How do you cover a surface that mixes acids, bases and greasy side chains? That was the problem posed by this site on a DUF2218 domain-containing protein from Cellvibrionaceae, where helices rich in charged residues lie beside hydrophobic loop residues. The binder was a 126-residue nanobody. All structures and binding outcomes here were computed, and none was measured.

Target sequence: MQTWTSRAAVELPAPARTLRRLCKHFSHKVRAQWQETTGEVDFGIGVCEFHAEAGILHCLCRARSETDLQDIEETIERHLGPMSGLTGAPPTPRWQR

Starting nanobody: EVQLVESGGGVVQPGGSLRLSCAASGFTISEKDMYWYRQAAGIERELIASIKKDGTTNYVDSVKGRFTISRDNSENTMYLQMNSLRAEDTGLYYCARILLFPRGGGPTPDEDFTYWGQGTLVTVSS

Predicted starting complex, target first:
Amino acid sequence: MQTWTSRAAVELPAPARTLRRLCKHFSHKVRAQWQETTGEVDFGIGVCEFHAEAGILHCLCRARSETDLQDIEETIERHLGPMSGLTGAPPTPRWQR
Amino acid sequence: EVQLVESGGGVVQPGGSLRLSCAASGFTISEKDMYWYRQAAGIERELIASIKKDGTTNYVDSVKGRFTISRDNSENTMYLQMNSLRAEDTGLYYCARILLFPRGGGPTPDEDFTYWGQGTLVTVSS
């Protein structure tokens, strides 16, 4: 059994707030749990863990296949702009594997 | 950027045929499960056909034997061959890539987890 992982560090003005908004939003649809600066979303096809520190949201994703990992990454990418409340171009994570 | 562009819709008489195309960009179509939906006026979008990444196809009963889903991986394009068209086939046809189905999800996809094309109109009338 292979586990595919990726990680990104995204600069945000309020990373803990963004983390909680992401997890709360996803919790209406999939399994999610979170604290003040950490969170976890289980998308079924894989899991993404979040950790907020000053100015940075860390994302660590894992899945059983590369194509599932890509789907999780794209799902997160589609939500970062809206959940961050940023004006202008949405933040684009650089996923590293 | 992921994009899906449907084409091939038009006006045909009952019993006629049309071939719809869904051109994909920003991802490799053969690596994803892909879907055709249609929407008649005043009705929710309905799933009509799917093709899984392993090549397995599925159809709803109302189109079985008349519609065939396929793909051409060298062109990164999915197709829907529609034969023996009927007036009730009239509607806007969409291709979709669904990233995941949320808990308790039926055949209706969730906008958070779905890429849609713009749709192509099929009108079956005499």

In the starting model, CDR3 made most of the contacts, helped by K32 in CDR1 and K53 in CDR2. Each mutant was built on the best design so far and compared with it.

Following R97→E in CDR3, predicted binding was sharply reduced. R97 had formed salt bridges with the target's D71 and E74, and the mutant could not be placed reliably. Putting an acid opposite those acids probably turned attraction into repulsion.

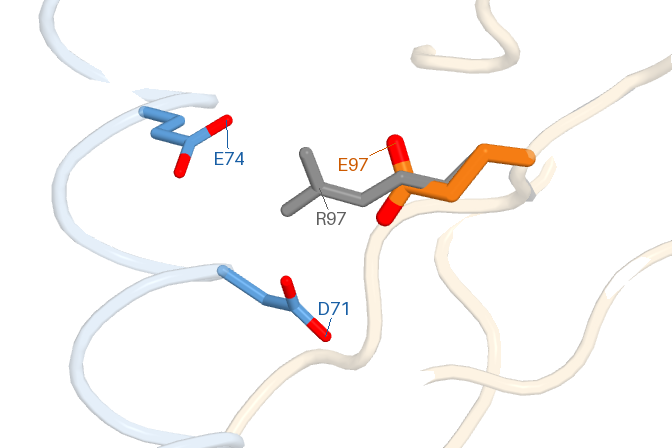
R97→E laid onto the earlier pose, with the old side chain gray, the new one orange and target residues D71 and E74 blue. In every panel, a dashed line is a polar contact in that particular model; the discussion ignores those that don't recur across predictions.

K32→E with D112→G gave a far worse predicted binder. K32 had paired with target D71 and hydrogen-bonded to the T67 backbone. In CDR3, D112 had bonded to target H25, paired with K29 and rested against H79. No convincing complex emerged, and either lost charge pair could have been responsible.

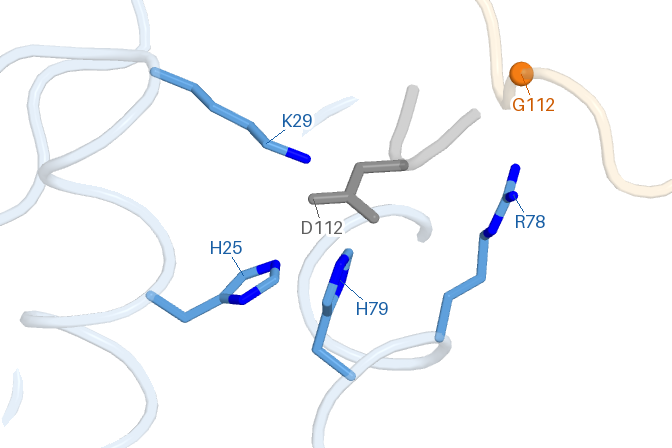
D112→G on the earlier pose, with target H25, K29, R78 and H79.

Due to Y115→G in CDR3, the modelled interaction was badly undermined. The tyrosine had hydrogen-bonded to target E74 and lain against R78. Glycine has no side chain for either job, which may explain why the binding mode became uncertain.

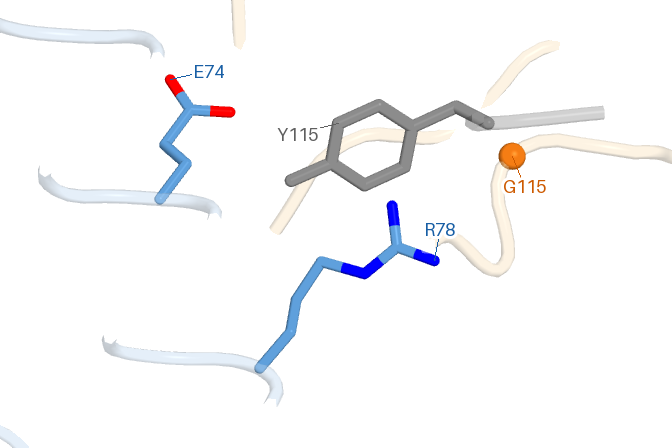
Y115→G on the earlier pose, with target E74 and R78.

R97→S was expected to weaken the complex greatly. Serine is short and neutral, so it could not replace the salt bridges to target D71 and E74, and no dependable pose was found. Losing arginine was apparently enough, even without added repulsion.

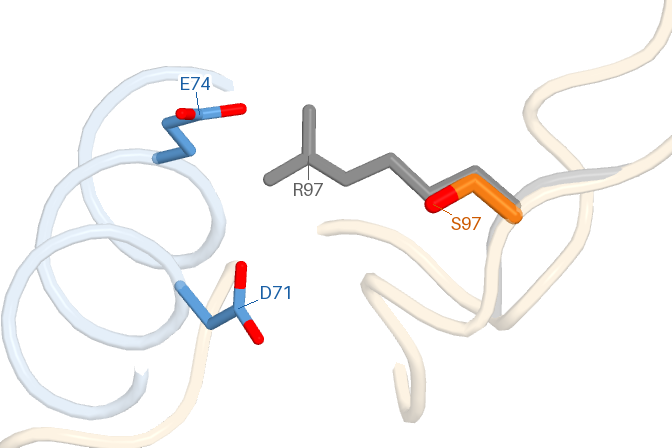
R97→S on the earlier pose, with target D71 and E74.

Carrying K32→R and E111→S, the complex appeared more stable in the model than the start, and both edits were kept. R32 retained the salt bridge to target D71, leaned on T67 instead of bonding to its backbone, and added a hydrogen bond to Q70. In CDR3, S111 kept the backbone bond to target R78, while binder K53 lost its bond to T67. Arginine's broad, donor-rich tip plausibly helped, but neither edit was tested alone.

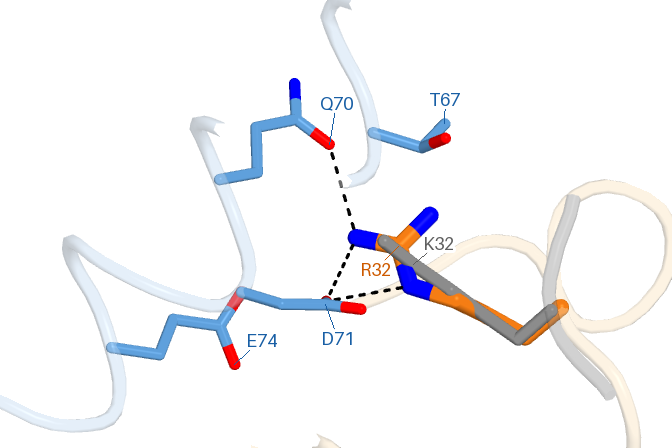
K32→R with target T67, Q70, D71 and E74.

The predicted effect of L100→I in CDR3 was an improvement, and the edit was carried forward. Both side chains nestled against the target's loop residues F43 and I45, and binder D112 stopped packing against target H79. Those contacts did not explain the gain, though isoleucine's branching may have fitted the hydrophobic patch better.

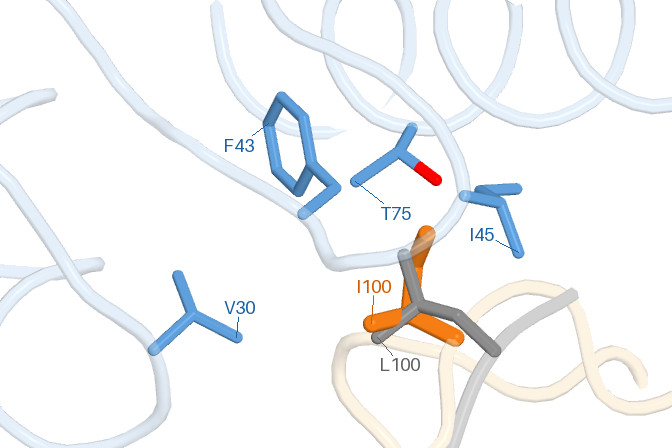
L100→I with target V30, F43, I45 and T75.

Following R97→S and Y115→S together, computed binding fell steeply. The edits removed the arginine that paired with target D71 and E74 and the tyrosine that engaged E74 and R78. The model settled on no clear arrangement, as with R97→S alone, so the separate cost of serine at 115 was unknown.

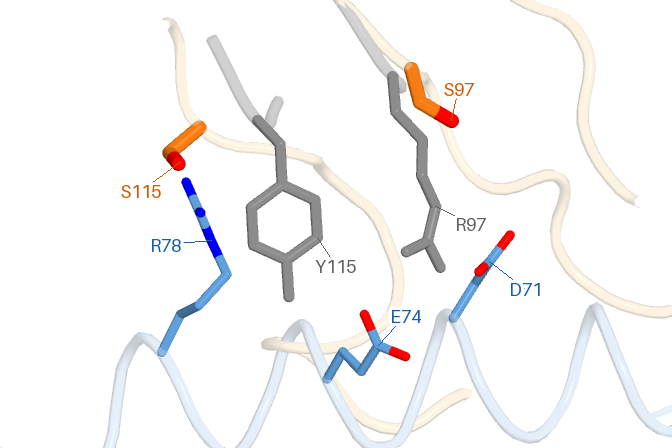
R97→S and Y115→S on the earlier pose, with target D71, E74 and R78.

L99→T in CDR3 made a much worse predicted binder. Leucine had touched target D71 and T75, whereas threonine reached only D71. New contacts from binder E31 to target T67 and from binder D112 to target H79 did not compensate. The shorter, more polar side chain probably covered the helix less well.

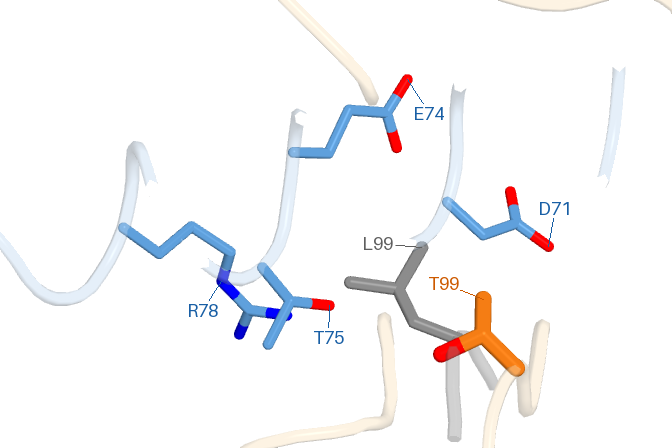
L99→T with target D71, E74, T75 and R78.

Due to R103→L and D112→M, both in CDR3, the predicted interaction was severely weakened. R103 had made a backbone-to-backbone bond with target K29, while D112 had paired with K29 and bonded to H25. The mutant had no trustworthy pose. Methionine cannot replace a carboxylate, but the leucine may also have disturbed the loop.

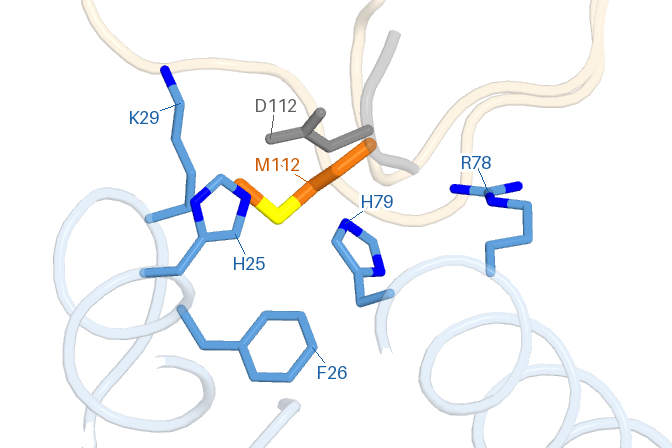
D112→M with target H25, F26, K29, R78 and H79.

F101→P with D112→E, both in CDR3, was expected to strengthen the complex, and this became the best design so far. F101 had made no lasting contact, whereas P101 sat against target I45. E112 gave up the salt bridge to target K29 but hydrogen-bonded to both H25 and H79. Binder L99 shifted from target T75 to R78, and binder P102 and R103 lost their contacts with K29. Proline may have stiffened the loop and glutamate's reach may have suited the histidines, but their contributions were not separated.

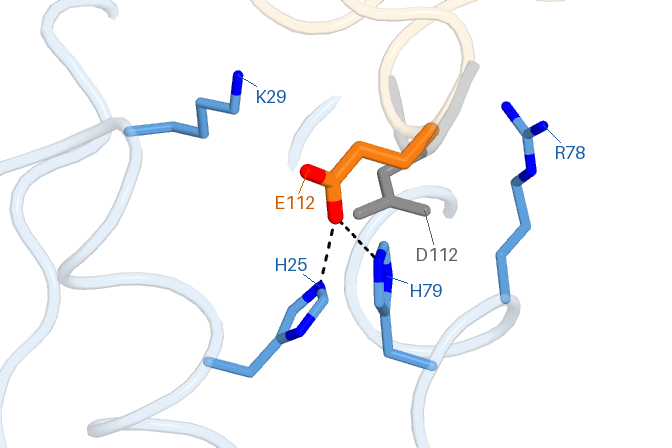
D112→E with target H25, K29, R78 and H79.

Carrying L99→D, the modelled complex appeared far less stable than the best design so far. Leucine had lain against target D71 and R78, and the mutant could not be positioned with confidence. Aspartate likely removed nonpolar cover while bringing negative charge close to target D71 and E74.

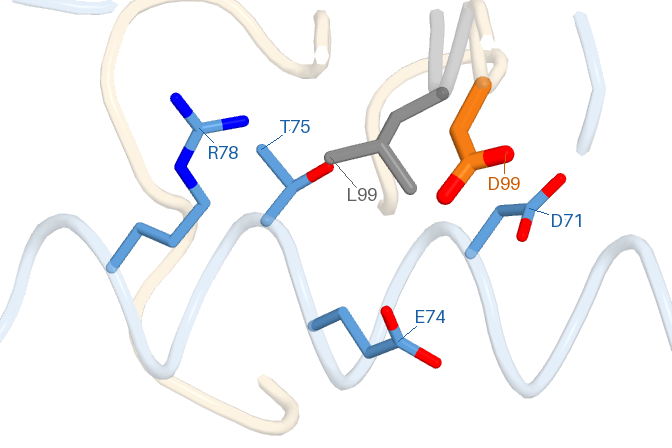
L99→D on the earlier pose, with target D71, E74, T75 and R78.

The effect of R32→E plus E112→Q on predicted binding was a large reduction. R32 had engaged target T67, Q70 and D71, and E112 had bonded to H25 and H79. No well-defined complex remained. Charge reversal beside D71 was a likely cause, although neutralizing position 112 could have contributed.

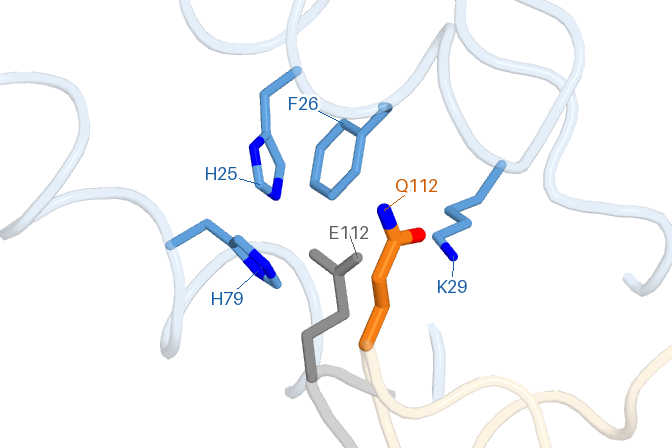
E112→Q on the earlier pose, with target H25, F26, K29 and H79.

Following I100→Q, predicted binding was greatly reduced. Isoleucine had by then been in contact with target F43, I45 and T75, and with glutamine the pose became doubtful. An amide probably paid to shed water on this largely nonpolar patch and gained little in return.

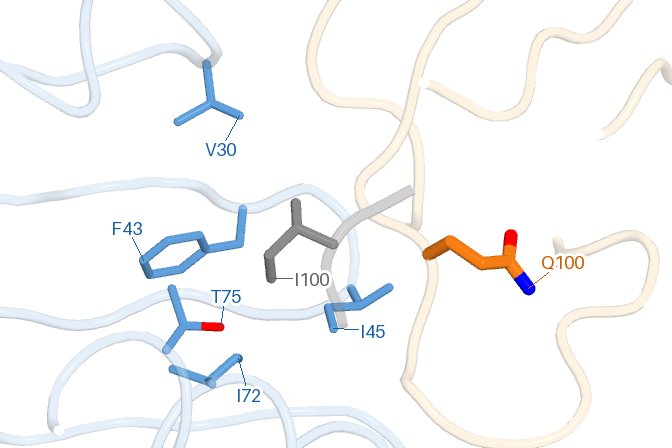
I100→Q with target V30, F43, I45, I72 and T75.

K53→W with L99→N yielded a worse predicted binder. K53 had only grazed target T67, and tryptophan found no consistent partner. N99 stayed against target D71 and hydrogen-bonded to D71 and E74, but lost leucine's contact with R78. The new bonds may not have repaid the cost of burying polar groups, though the tryptophan's share was unknown.

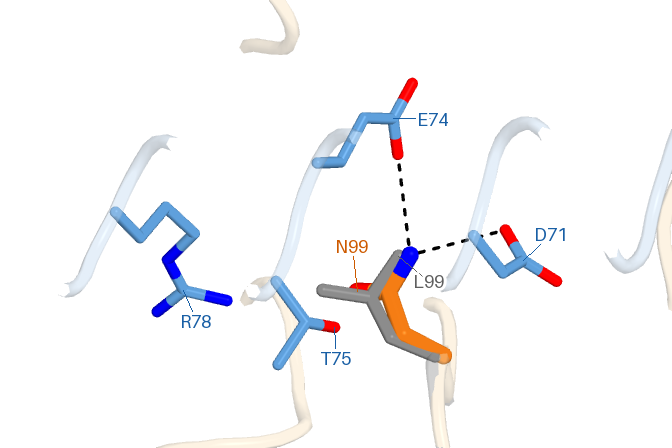
L99→N with target D71, E74, T75 and R78.

Due to I98→W and F113→H in CDR3, the computed interaction was strongly undermined. Position 98 only brushed target D71, before and after. F113 had fitted among target F26, K29, T75 and H79, whereas histidine kept only F26. Binder T114 lost its backbone bond to target R78, while binder E112 gained one and binder R103 met target K29. Lost phenyl packing seemed the likelier cause, but tryptophan's bulk could not be excluded.

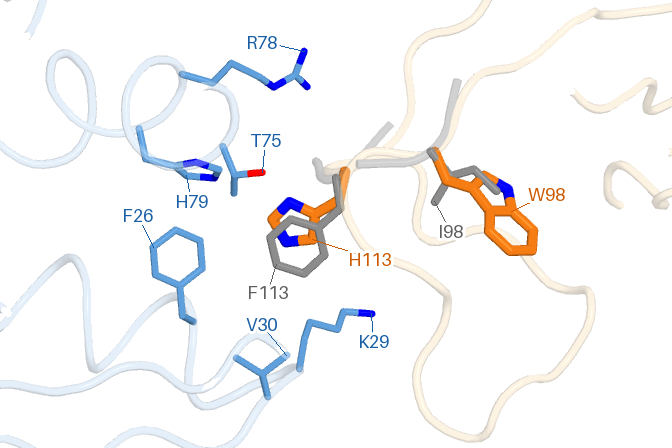
I98→W and F113→H with target F26, K29, V30, T75, R78 and H79.

R97→K was expected to weaken the complex substantially. Lysine kept the salt bridge to target E74 but not to D71. Binder L99 also lost target R78, and binder E112 its bond to target H79. Positive charge alone seemed insufficient, probably because arginine's forked tip could span both acids.

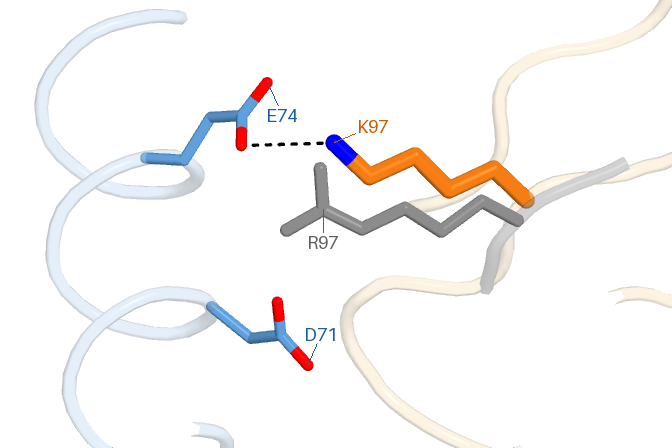
R97→K with target D71 and E74.

The best design overall carried K32→R, L100→I, F101→P, E111→S and D112→E. It was predicted to bind far better than the start, with a confidently modelled interface.

Final sequence: EVQLVESGGGVVQPGGSLRLSCAASGFTISERDMYWYRQAAGIERELIASIKKDGTTNYVDSVKGRFTISRDNSENTMYLQMNSLRAEDTGLYYCARILIPPRGGGPTPDSEFTYWGQGTLVTVSS

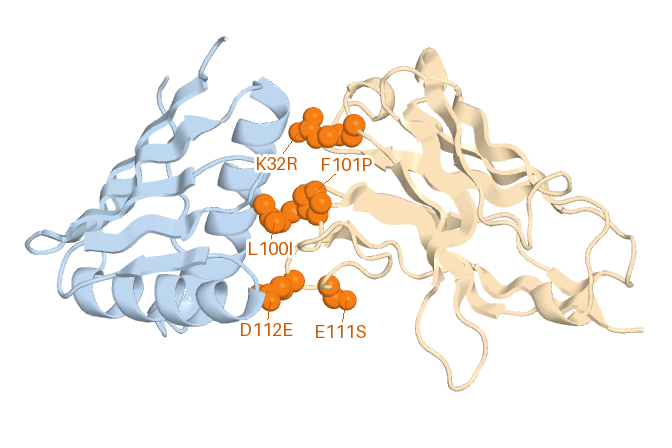
The final complex, with the target pale blue, the binder pale orange and side chains that differ from the start as orange spheres.

Against this target, the predictions favored arginine at binder positions 32 and 97, the former meeting target Q70 and D71 and the latter bridging D71 and E74. They favored a nonpolar stretch in CDR3, with L99 against the helix, I100 on target F43 and I45, and P101 beside I45. Aromatics suited binder positions 113 and 115: phenylalanine near target F26, and tyrosine across E74 and R78. Binder E112 served the target's histidines, while D110, which was never varied, paired with target K29. The evidence for positions 32, 101, 112 and 113 came only from paired edits and was less certain.

The predictions disfavored acids facing the target's acidic patch, polar replacements at binder positions 99 and 100, and removal of the ring at 115. At 97, they disfavored even lysine, which suggested that the shape of a charged group mattered along with its sign.